# Shaping a Nanobody to a Glucose Transporter Subunit

A phenylalanine on a loop, with a proline beside it, is the landmark of this site on PTS glucose transporter subunit IIA from Erysipelotrichales. The binder was a 116-residue nanobody, numbered here sequentially along its chain. All structures and verdicts below came from prediction, and no affinity was measured.

Target sequence: MFKFLKNKSKKKILAPSEGYLMDLKSSKDELFSQKTLGDGFYIKMSDDKVYSPINGVVVSVFPTNHAFCIKGHNGEEIMVHIGVDTNLLNNGVIESKFKKGDEISEGDLLAEINLEEFKRLRIDAEVYVFILNNLEIDKDYRNDKSYVYDGDCILEMKE

Starting nanobody: QVQLQESGGGLVQPGGSLRLSCAASGDTSGLLLMGWYRQSPGKQRELVATIFFFGATRHVYSVKGRFTISRENAKNAWYLQMNSLKPEDTGVYYCHAADFFLKQSWGQGTQVTVSS

In silico complex, binder last:
Amino acid sequence: MFKFLKNKSKKKILAPSEGYLMDLKSSKDELFSQKTLGDGFYIKMSDDKVYSPINGVVVSVFPTNHAFCIKGHNGEEIMVHIGVDTNLLNNGVIESKFKKGDEISEGDLLAEINLEEFKRLRIDAEVYVFILNNLEIDKDYRNDKSYVYDGDCILEMKE
Amino acid sequence: QVQLQESGGGLVQPGGSLRLSCAASGDTSGLLLMGWYRQSPGKQRELVATIFFFGATRHVYSVKGRFTISRENAKNAWYLQMNSLKPEDTGVYYCHAADFFLKQSWGQGTQVTVSS
């Protein structure tokens, strides 16, 4: 009987949401568009759910759950960042069960957003994925302005 | 809220080394990232290196292997060790920080000149 081999021999980064995949250069936030946080992508979300793009351990959860840092088992260090202008967020607008130290699997429900509150606060429902360390891309499936589903493979990283 | 002050710039020959320091004061408890930018004459300010509060670092391609960002939490300071300096590294170097809500703070800059 094979035990499940979580993330073994894979360095995939999956779409965390359904929606339109966007090149970082289109972001309103200068830090994001200039890749200060790293290379990556974002999604204009069509749904209110954010799923983990990798297998790993949650190493940080930001105030109001607007961002999560996840260390992958194969050395990936990523950030999942929800929204722009997040200083406007209140507690309870983004819900998550995950805490620092938790194991997380790709496709797990990382967070849910309150779309009515995002609209009221004039925060675009966008989710960003940044590669925080200097990993190189092996296979790049990013197609600017294409429609993607959560769990679609967007990037494969080199060792 | 956070005030940043650079030091360590100067004139150096090609192949030489410099270490830049950034001292942070004020409320530093909410910093997500700390880093260095540079601006060469006639060019836009560009990222050089970033260090995140949890220890991950990034360096742009042109300086990878030659520059190393580091920090010293006890002193609220971060550093840029610049080795194998080239004339194209000449410019004004700014220390930079952003908090968990991405509000940015900038230093006033320190000149680095690499020439014979």

In the starting model, the nanobody's CDR1 touched target Leu37, Phe62 and Met79. CDR2 lay against target Ser60, Cys69 and the stretch from Ile131 to Asn134, while CDR3 reached target Leu31, Phe32, Phe62, Pro63, His66, Thr86 and Asn87. Each round mutated the current lead, the best nanobody so far, and was judged against it.

## Round 1: Position 52

Mutating Phe52 to Tyr in CDR2 was predicted to weaken binding. The ring still rested on target Leu37 and Leu132, and the tyrosine added hydrogen bonds to the target backbone at Thr36 and Leu37. However, binder Arg58 lost contact with target Leu132, and binder His59 lost its backbone hydrogen bond to target Asn134. Accommodating the hydroxyl may have cost more than it returned.

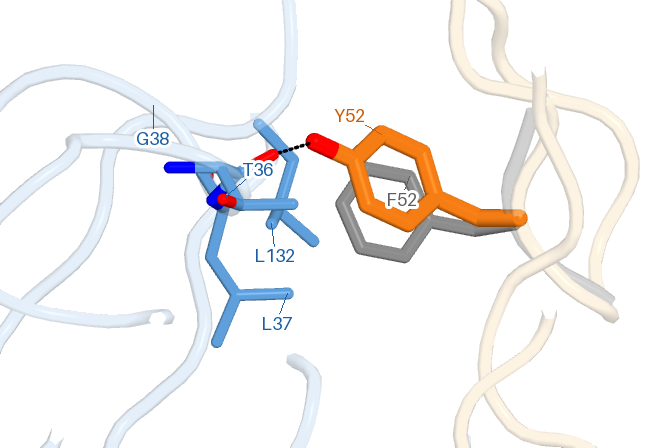
Phe52 to Tyr near target Thr36, Leu37 and Leu132, with the old side chain gray, the new one orange and target residues blue. Dashes in these pictures mark polar contacts in a single prediction; only those that persist from model to model count as bonds in the text.

## Round 2: Positions 33, 98 and 100

Leu33 to Gly, Ala98 to Phe and Phe100 to Val together left predicted binding about the same. Glycine gave up CDR1's contact with target Leu37, while Phe98 in CDR3 packed against target Leu31 and Leu37. Val100 preserved the contacts with target Phe62 and Pro63 and the backbone hydrogen bond to His66. Gains and losses may have cancelled, and the lead stayed unchanged.

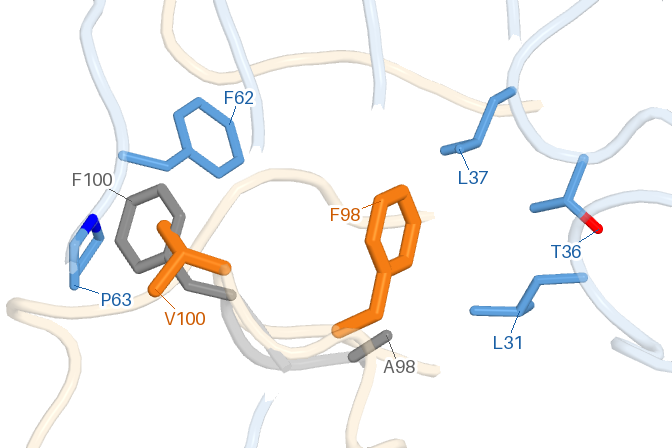
Phe100 to Val and Ala98 to Phe, with target Leu31, Leu37, Phe62 and Pro63.

## Round 3: Positions 58 and 101

The variant carrying Arg58 to Phe and Phe101 to Val underperformed in silico. Arg58, in CDR2, had lain along target Gly38, Leu132 and Asn133 and hydrogen-bonded to the backbone of Ile131. Phe101, in CDR3, had touched target Pro63, His66, Thr86 and Asn87. The variant could not be placed reliably, and either mutation might have been responsible.

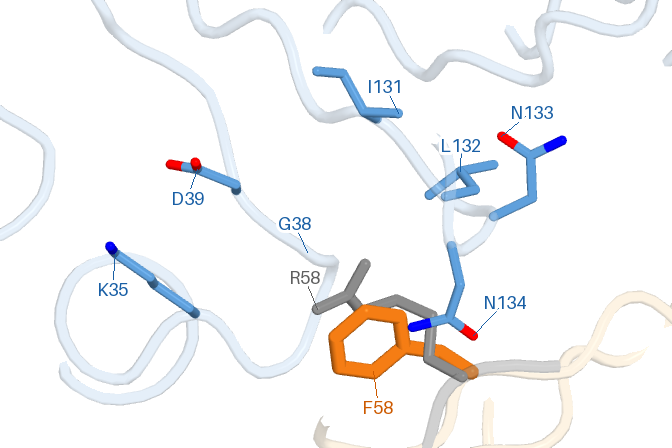
Arg58 to Phe beside target Gly38, Ile131, Leu132 and Asn133.

## Round 4: Position 100

Phe100 to Trp made no appreciable difference in silico and was not kept. Tryptophan met target Phe62 and Pro63 as phenylalanine had, and the backbone hydrogen bond to target His66 persisted. Together with the earlier valine, this suggested that the position accepted hydrophobic side chains of quite different sizes.

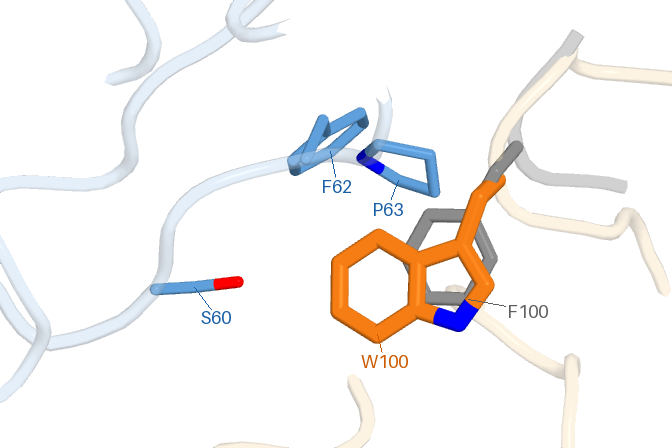
Phe100 to Trp near target Phe62 and Pro63.

## Round 5: Positions 33 and 59

Combining Leu33 to Asp with His59 to Arg was predicted to destabilize the complex severely. No dependable model of the pair emerged. Leu33 had touched target Leu37, a poor neighbor for a carboxylate. His59 had bonded to target Asn134 through its backbone, which arginine could also supply. The aspartate was therefore the likelier culprit, although it was not tested alone.

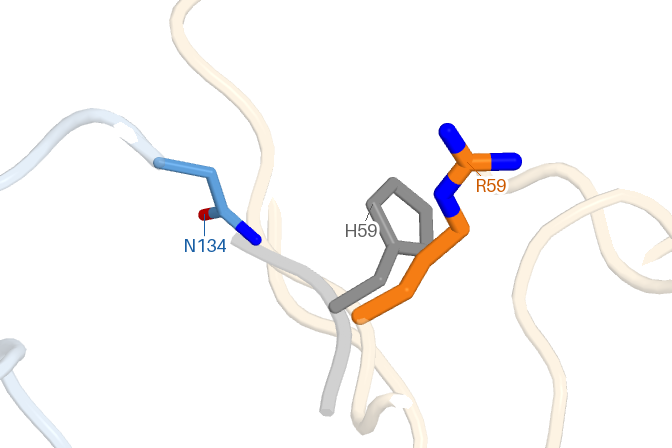
His59 to Arg beside target Asn134.

## Round 6: Position 58

On its own, Arg58 to Tyr was predicted to diminish binding. Tyrosine touched only target Asn134, giving up the packing on Gly38, Leu132 and Asn133 and the hydrogen bond to the Ile131 backbone. A rigid ring apparently could not replace arginine's long, flexible chain and hydrogen-bonding tip.

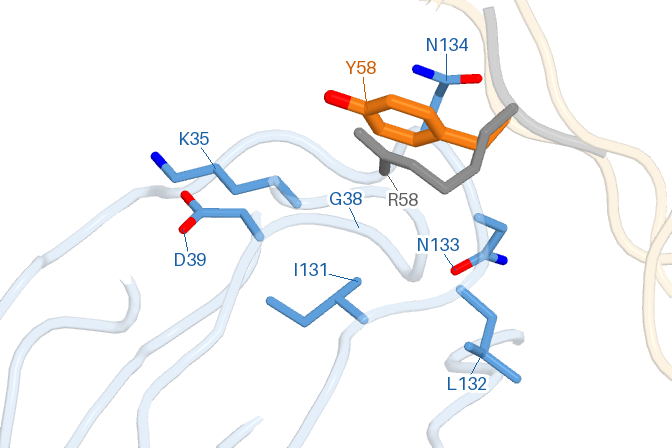
Arg58 to Tyr among target Gly38, Ile131, Leu132, Asn133 and Asn134.

## Round 7: Positions 56 and 102

With Ala56 to Lys and Leu102 to Met, the nanobody underperformed in silico. Met102 in CDR3 retained leucine's contacts with target Leu31 and Phe32. Position 56 merely grazed the target, at Glu77 before and Asn133 afterward. Elsewhere CDR2 loosened: Phe54 left target Cys69, Arg58 left target Leu132, and His59 lost its bond to target Asn134. The larger lysine may have disturbed its own loop.

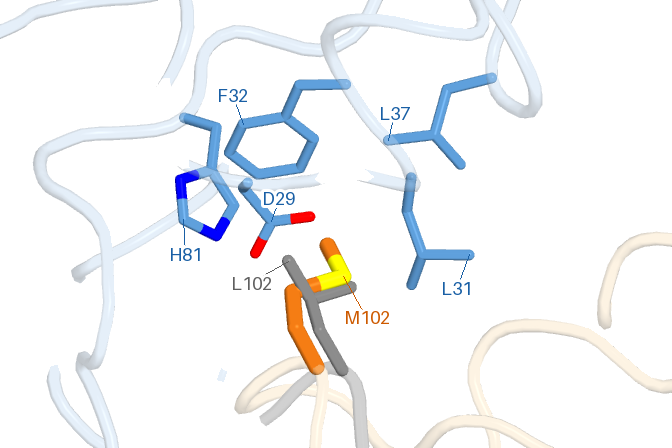
Leu102 to Met near target Leu31 and Phe32.

## Round 8: Positions 54, 58 and 101

Phe54 to Leu, Arg58 to Glu and Phe101 to Leu were together predicted to weaken binding sharply, and the binder's placement became uncertain. Phe54 had covered target Cys69 and Leu132, and both leucines offered less surface than the rings they replaced. Glutamate reversed the charge at position 58 and could not donate arginine's hydrogen bond, a plausible but unproven cause.

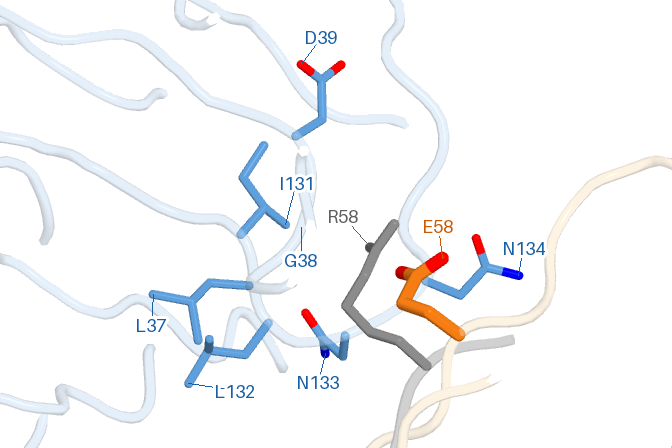
Arg58 to Glu near target Gly38, Asp39, Ile131 and Leu132.

## Round 9: Position 32

Leu32 to Lys, in CDR1, was predicted to strengthen binding. Lysine kept the contact with target Phe62, probably through its hydrocarbon stem, but let go of target Met79. Binder Phe52 now reached Met79 instead, and binder Arg58 gained contact with target Asn134 and a hydrogen bond to the Thr36 backbone. The benefit may thus have come from CDR2 settling differently. This variant became the current lead.

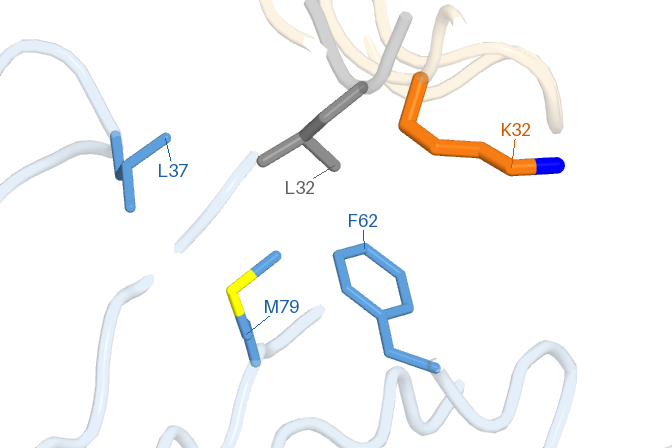
Leu32 to Lys beside target Phe62 and Met79.

## Round 10: Positions 33, 54 and 101

A variant with Leu33 to Ile, Phe54 to Val and Phe101 to Asn outperformed the current lead in silico. Ile33 packed on target Leu37, which leucine only brushed in that lead. Val54 held target Val59 and Cys69 but no longer reached Leu132. Asn101 gave up target His66, stayed against Asn87 and hydrogen-bonded to Thr86, suiting those polar neighbors.

Binder Thr50 also gained a hydrogen bond to the target's Thr36 backbone, while Arg58 lost its bonds to the backbone of Lys35 and Thr36. All three mutations were carried forward, with no way to divide the credit.

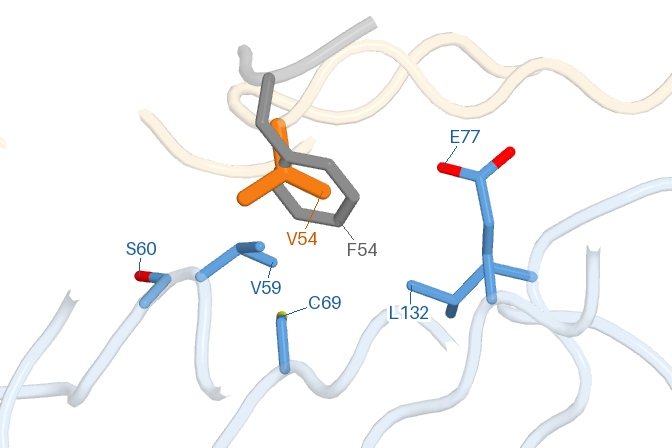
Phe54 to Val near target Val59, Cys69 and Leu132.

## Round 11: Positions 50 and 58

Thr50 to Tyr with Arg58 to Lys was predicted to diminish binding greatly, leaving no credible bound arrangement. Both CDR2 residues had hydrogen-bonded to target backbone, Thr50 at Thr36 and Arg58 now at Asn133. Tyrosine may have been too bulky for threonine's place, and lysine kept arginine's charge without its broad guanidinium group.

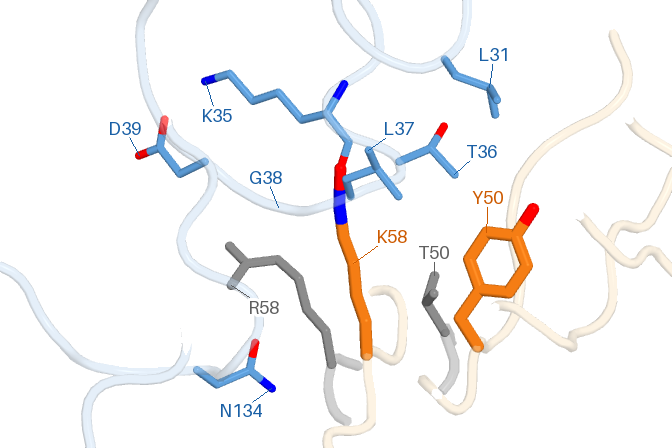
Arg58 to Lys and Thr50 to Tyr, with target Thr36, Leu37, Gly38 and Asn134.

## Round 12: Positions 52 and 101

Phe52 to Ser paired with Asn101 to Ser was predicted to destabilize the complex markedly. The modelling settled on no trustworthy position for the binder. Serine at 52 removed the ring that had lain on target Leu37 and Leu132, and serine at 101 may have been too short to reproduce the hydrogen bond to target Thr86.

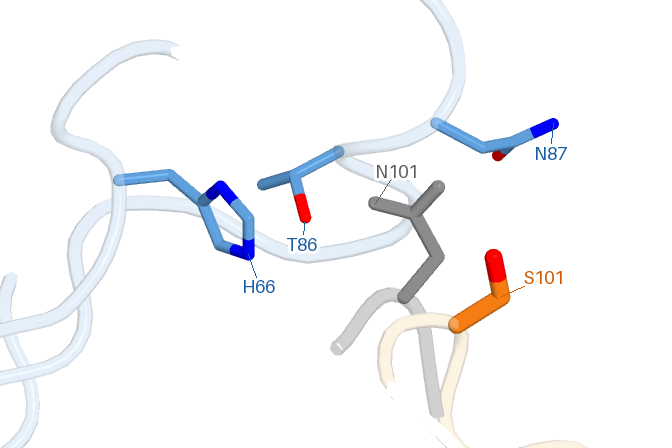
Asn101 to Ser near target His66, Thr86 and Asn87.

## Round 13: Positions 53 and 54

Phe53 to Asp and Val54 to Met, adjacent in CDR2, were predicted to boost binding. Phe53 had no lasting target contact in the current lead, whereas aspartate hydrogen-bonded to target Ser60. Methionine kept target Val59 and Cys69 and extended to Ser60, Glu77 and Leu132, its flexible chain apparently following the surface better than valine. Binder Phe52 regained target Met79, lost in round 10, and Asn101 added a hydrogen bond to the target's Asn87 backbone. The pair entered the lead together.

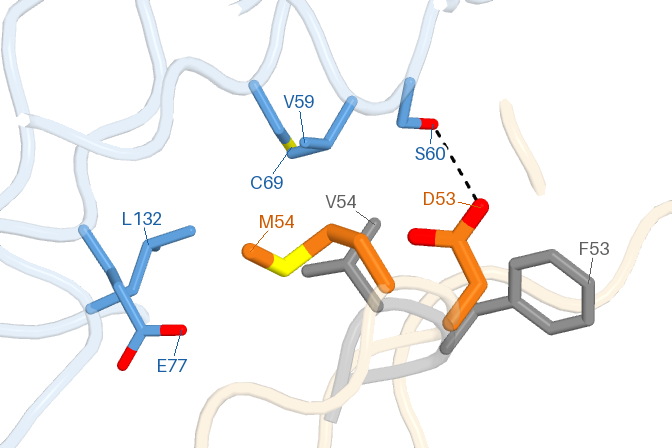
Val54 to Met and Phe53 to Asp, with target Val59, Ser60, Cys69, Glu77 and Leu132.

## Round 14: Positions 58, 101 and 102

The combination of Arg58 to Lys, Asn101 to Ser and Leu102 to Lys badly underperformed in silico and gave no reliable docked structure. It altered Arg58's packing partner role at target Gly38, Leu132 and Asn133, and removed the amide that had met target Thr86 and Asn87. It also put a charge where leucine had faced hydrophobic target Leu31 and Phe32. Any of these could have contributed.

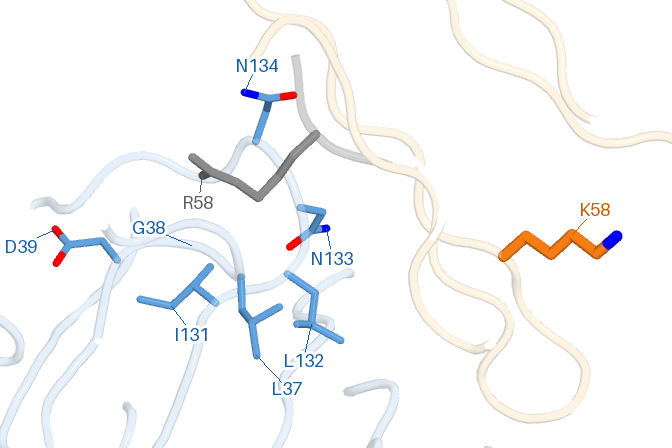
Arg58 to Lys near target Gly38, Leu132 and Asn133, with the variant laid onto the earlier design's pose.

## Round 15: Positions 58, 101 and 104

Arg58 to Tyr, Asn101 to Ser and Gln104 to Glu were predicted to weaken binding substantially. The nanobody adopted a different pose, with Tyr58 against target Phe62 and His81 and Ser101 making no consistent contact. Position 104 in CDR3 left target Leu31 and formed a salt bridge with target Lys100. That bridge belonged to the shifted arrangement and did not show that glutamate suited the original site.

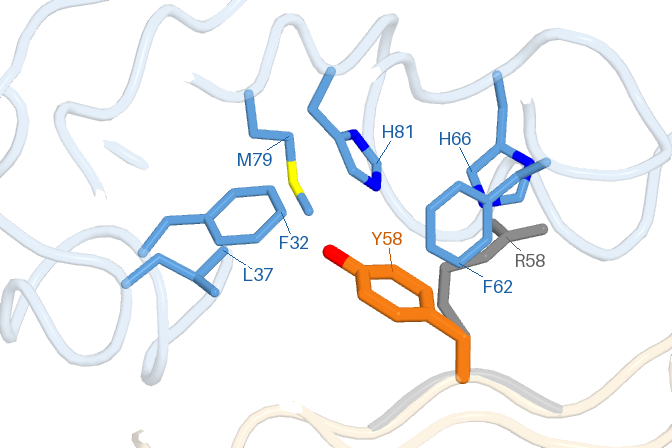
Arg58 to Tyr near target Phe62 and His81, with the old binder laid onto the new pose.

## Round 16: Positions 53, 58 and 101

Introducing Asp53 to Leu, Arg58 to Phe and Asn101 to Tyr was predicted to destabilize the complex heavily, and the binding mode was left unresolved. Leucine could not hydrogen-bond to target Ser60, and rings replaced both the arginine along target Gly38, Leu132 and Asn133 and the asparagine at target Thr86 and Asn87. The separate effects could not be distinguished.

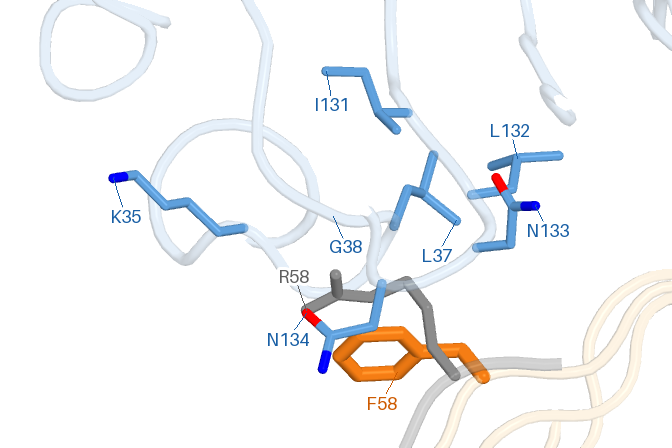
Arg58 to Phe beside target Gly38, Leu132 and Asn133.

## The Final Design

The best nanobody came from round 13 and differed from the start by Leu32 to Lys, Leu33 to Ile, Phe53 to Asp, Phe54 to Met and Phe101 to Asn. It far outperformed the starting design in silico, and its interface was predicted with confidence.

Final nanobody: QVQLQESGGGLVQPGGSLRLSCAASGDTSGLKIMGWYRQSPGKQRELVATIFDMGATRHVYSVKGRFTISRENAKNAWYLQMNSLKPEDTGVYYCHAADFNLKQSWGQGTQVTVSS

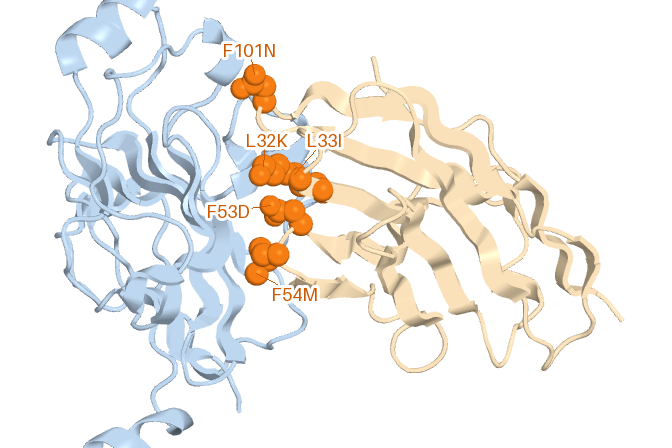
The whole final complex, with the target pale blue, the binder pale orange and side chains that differ from the start as orange spheres.

## What This Target Wants

The predictions favored hydrophobic packing with well-placed polar partners. In CDR2, that meant Phe52 on target Leu37, Met79 and Leu132, and Arg58 along target Gly38, Leu132 and Asn133. Every variant lacking that arginine fared worse, although only tyrosine was tested alone. Asp53 at target Ser60 and flexible Met54 across target Val59, Cys69 and Leu132 were favored as a pair.

In CDR1, the models preferred lysine to leucine at 32, beside target Phe62, and retained hydrophobic Ile33 against target Leu37. In CDR3, they accepted several hydrophobic residues at 100, on target Phe62 and Pro63, and kept Asn101 for target Thr86 and Asn87 and Leu102 for target Leu31 and Phe32.

The predictions argued most directly against tyrosine at binder positions 52 and 58. More tentatively, because these came only in combinations, they disfavored charge at 33 or 102, bulk at 50 or 56, and serine at 52 or 101.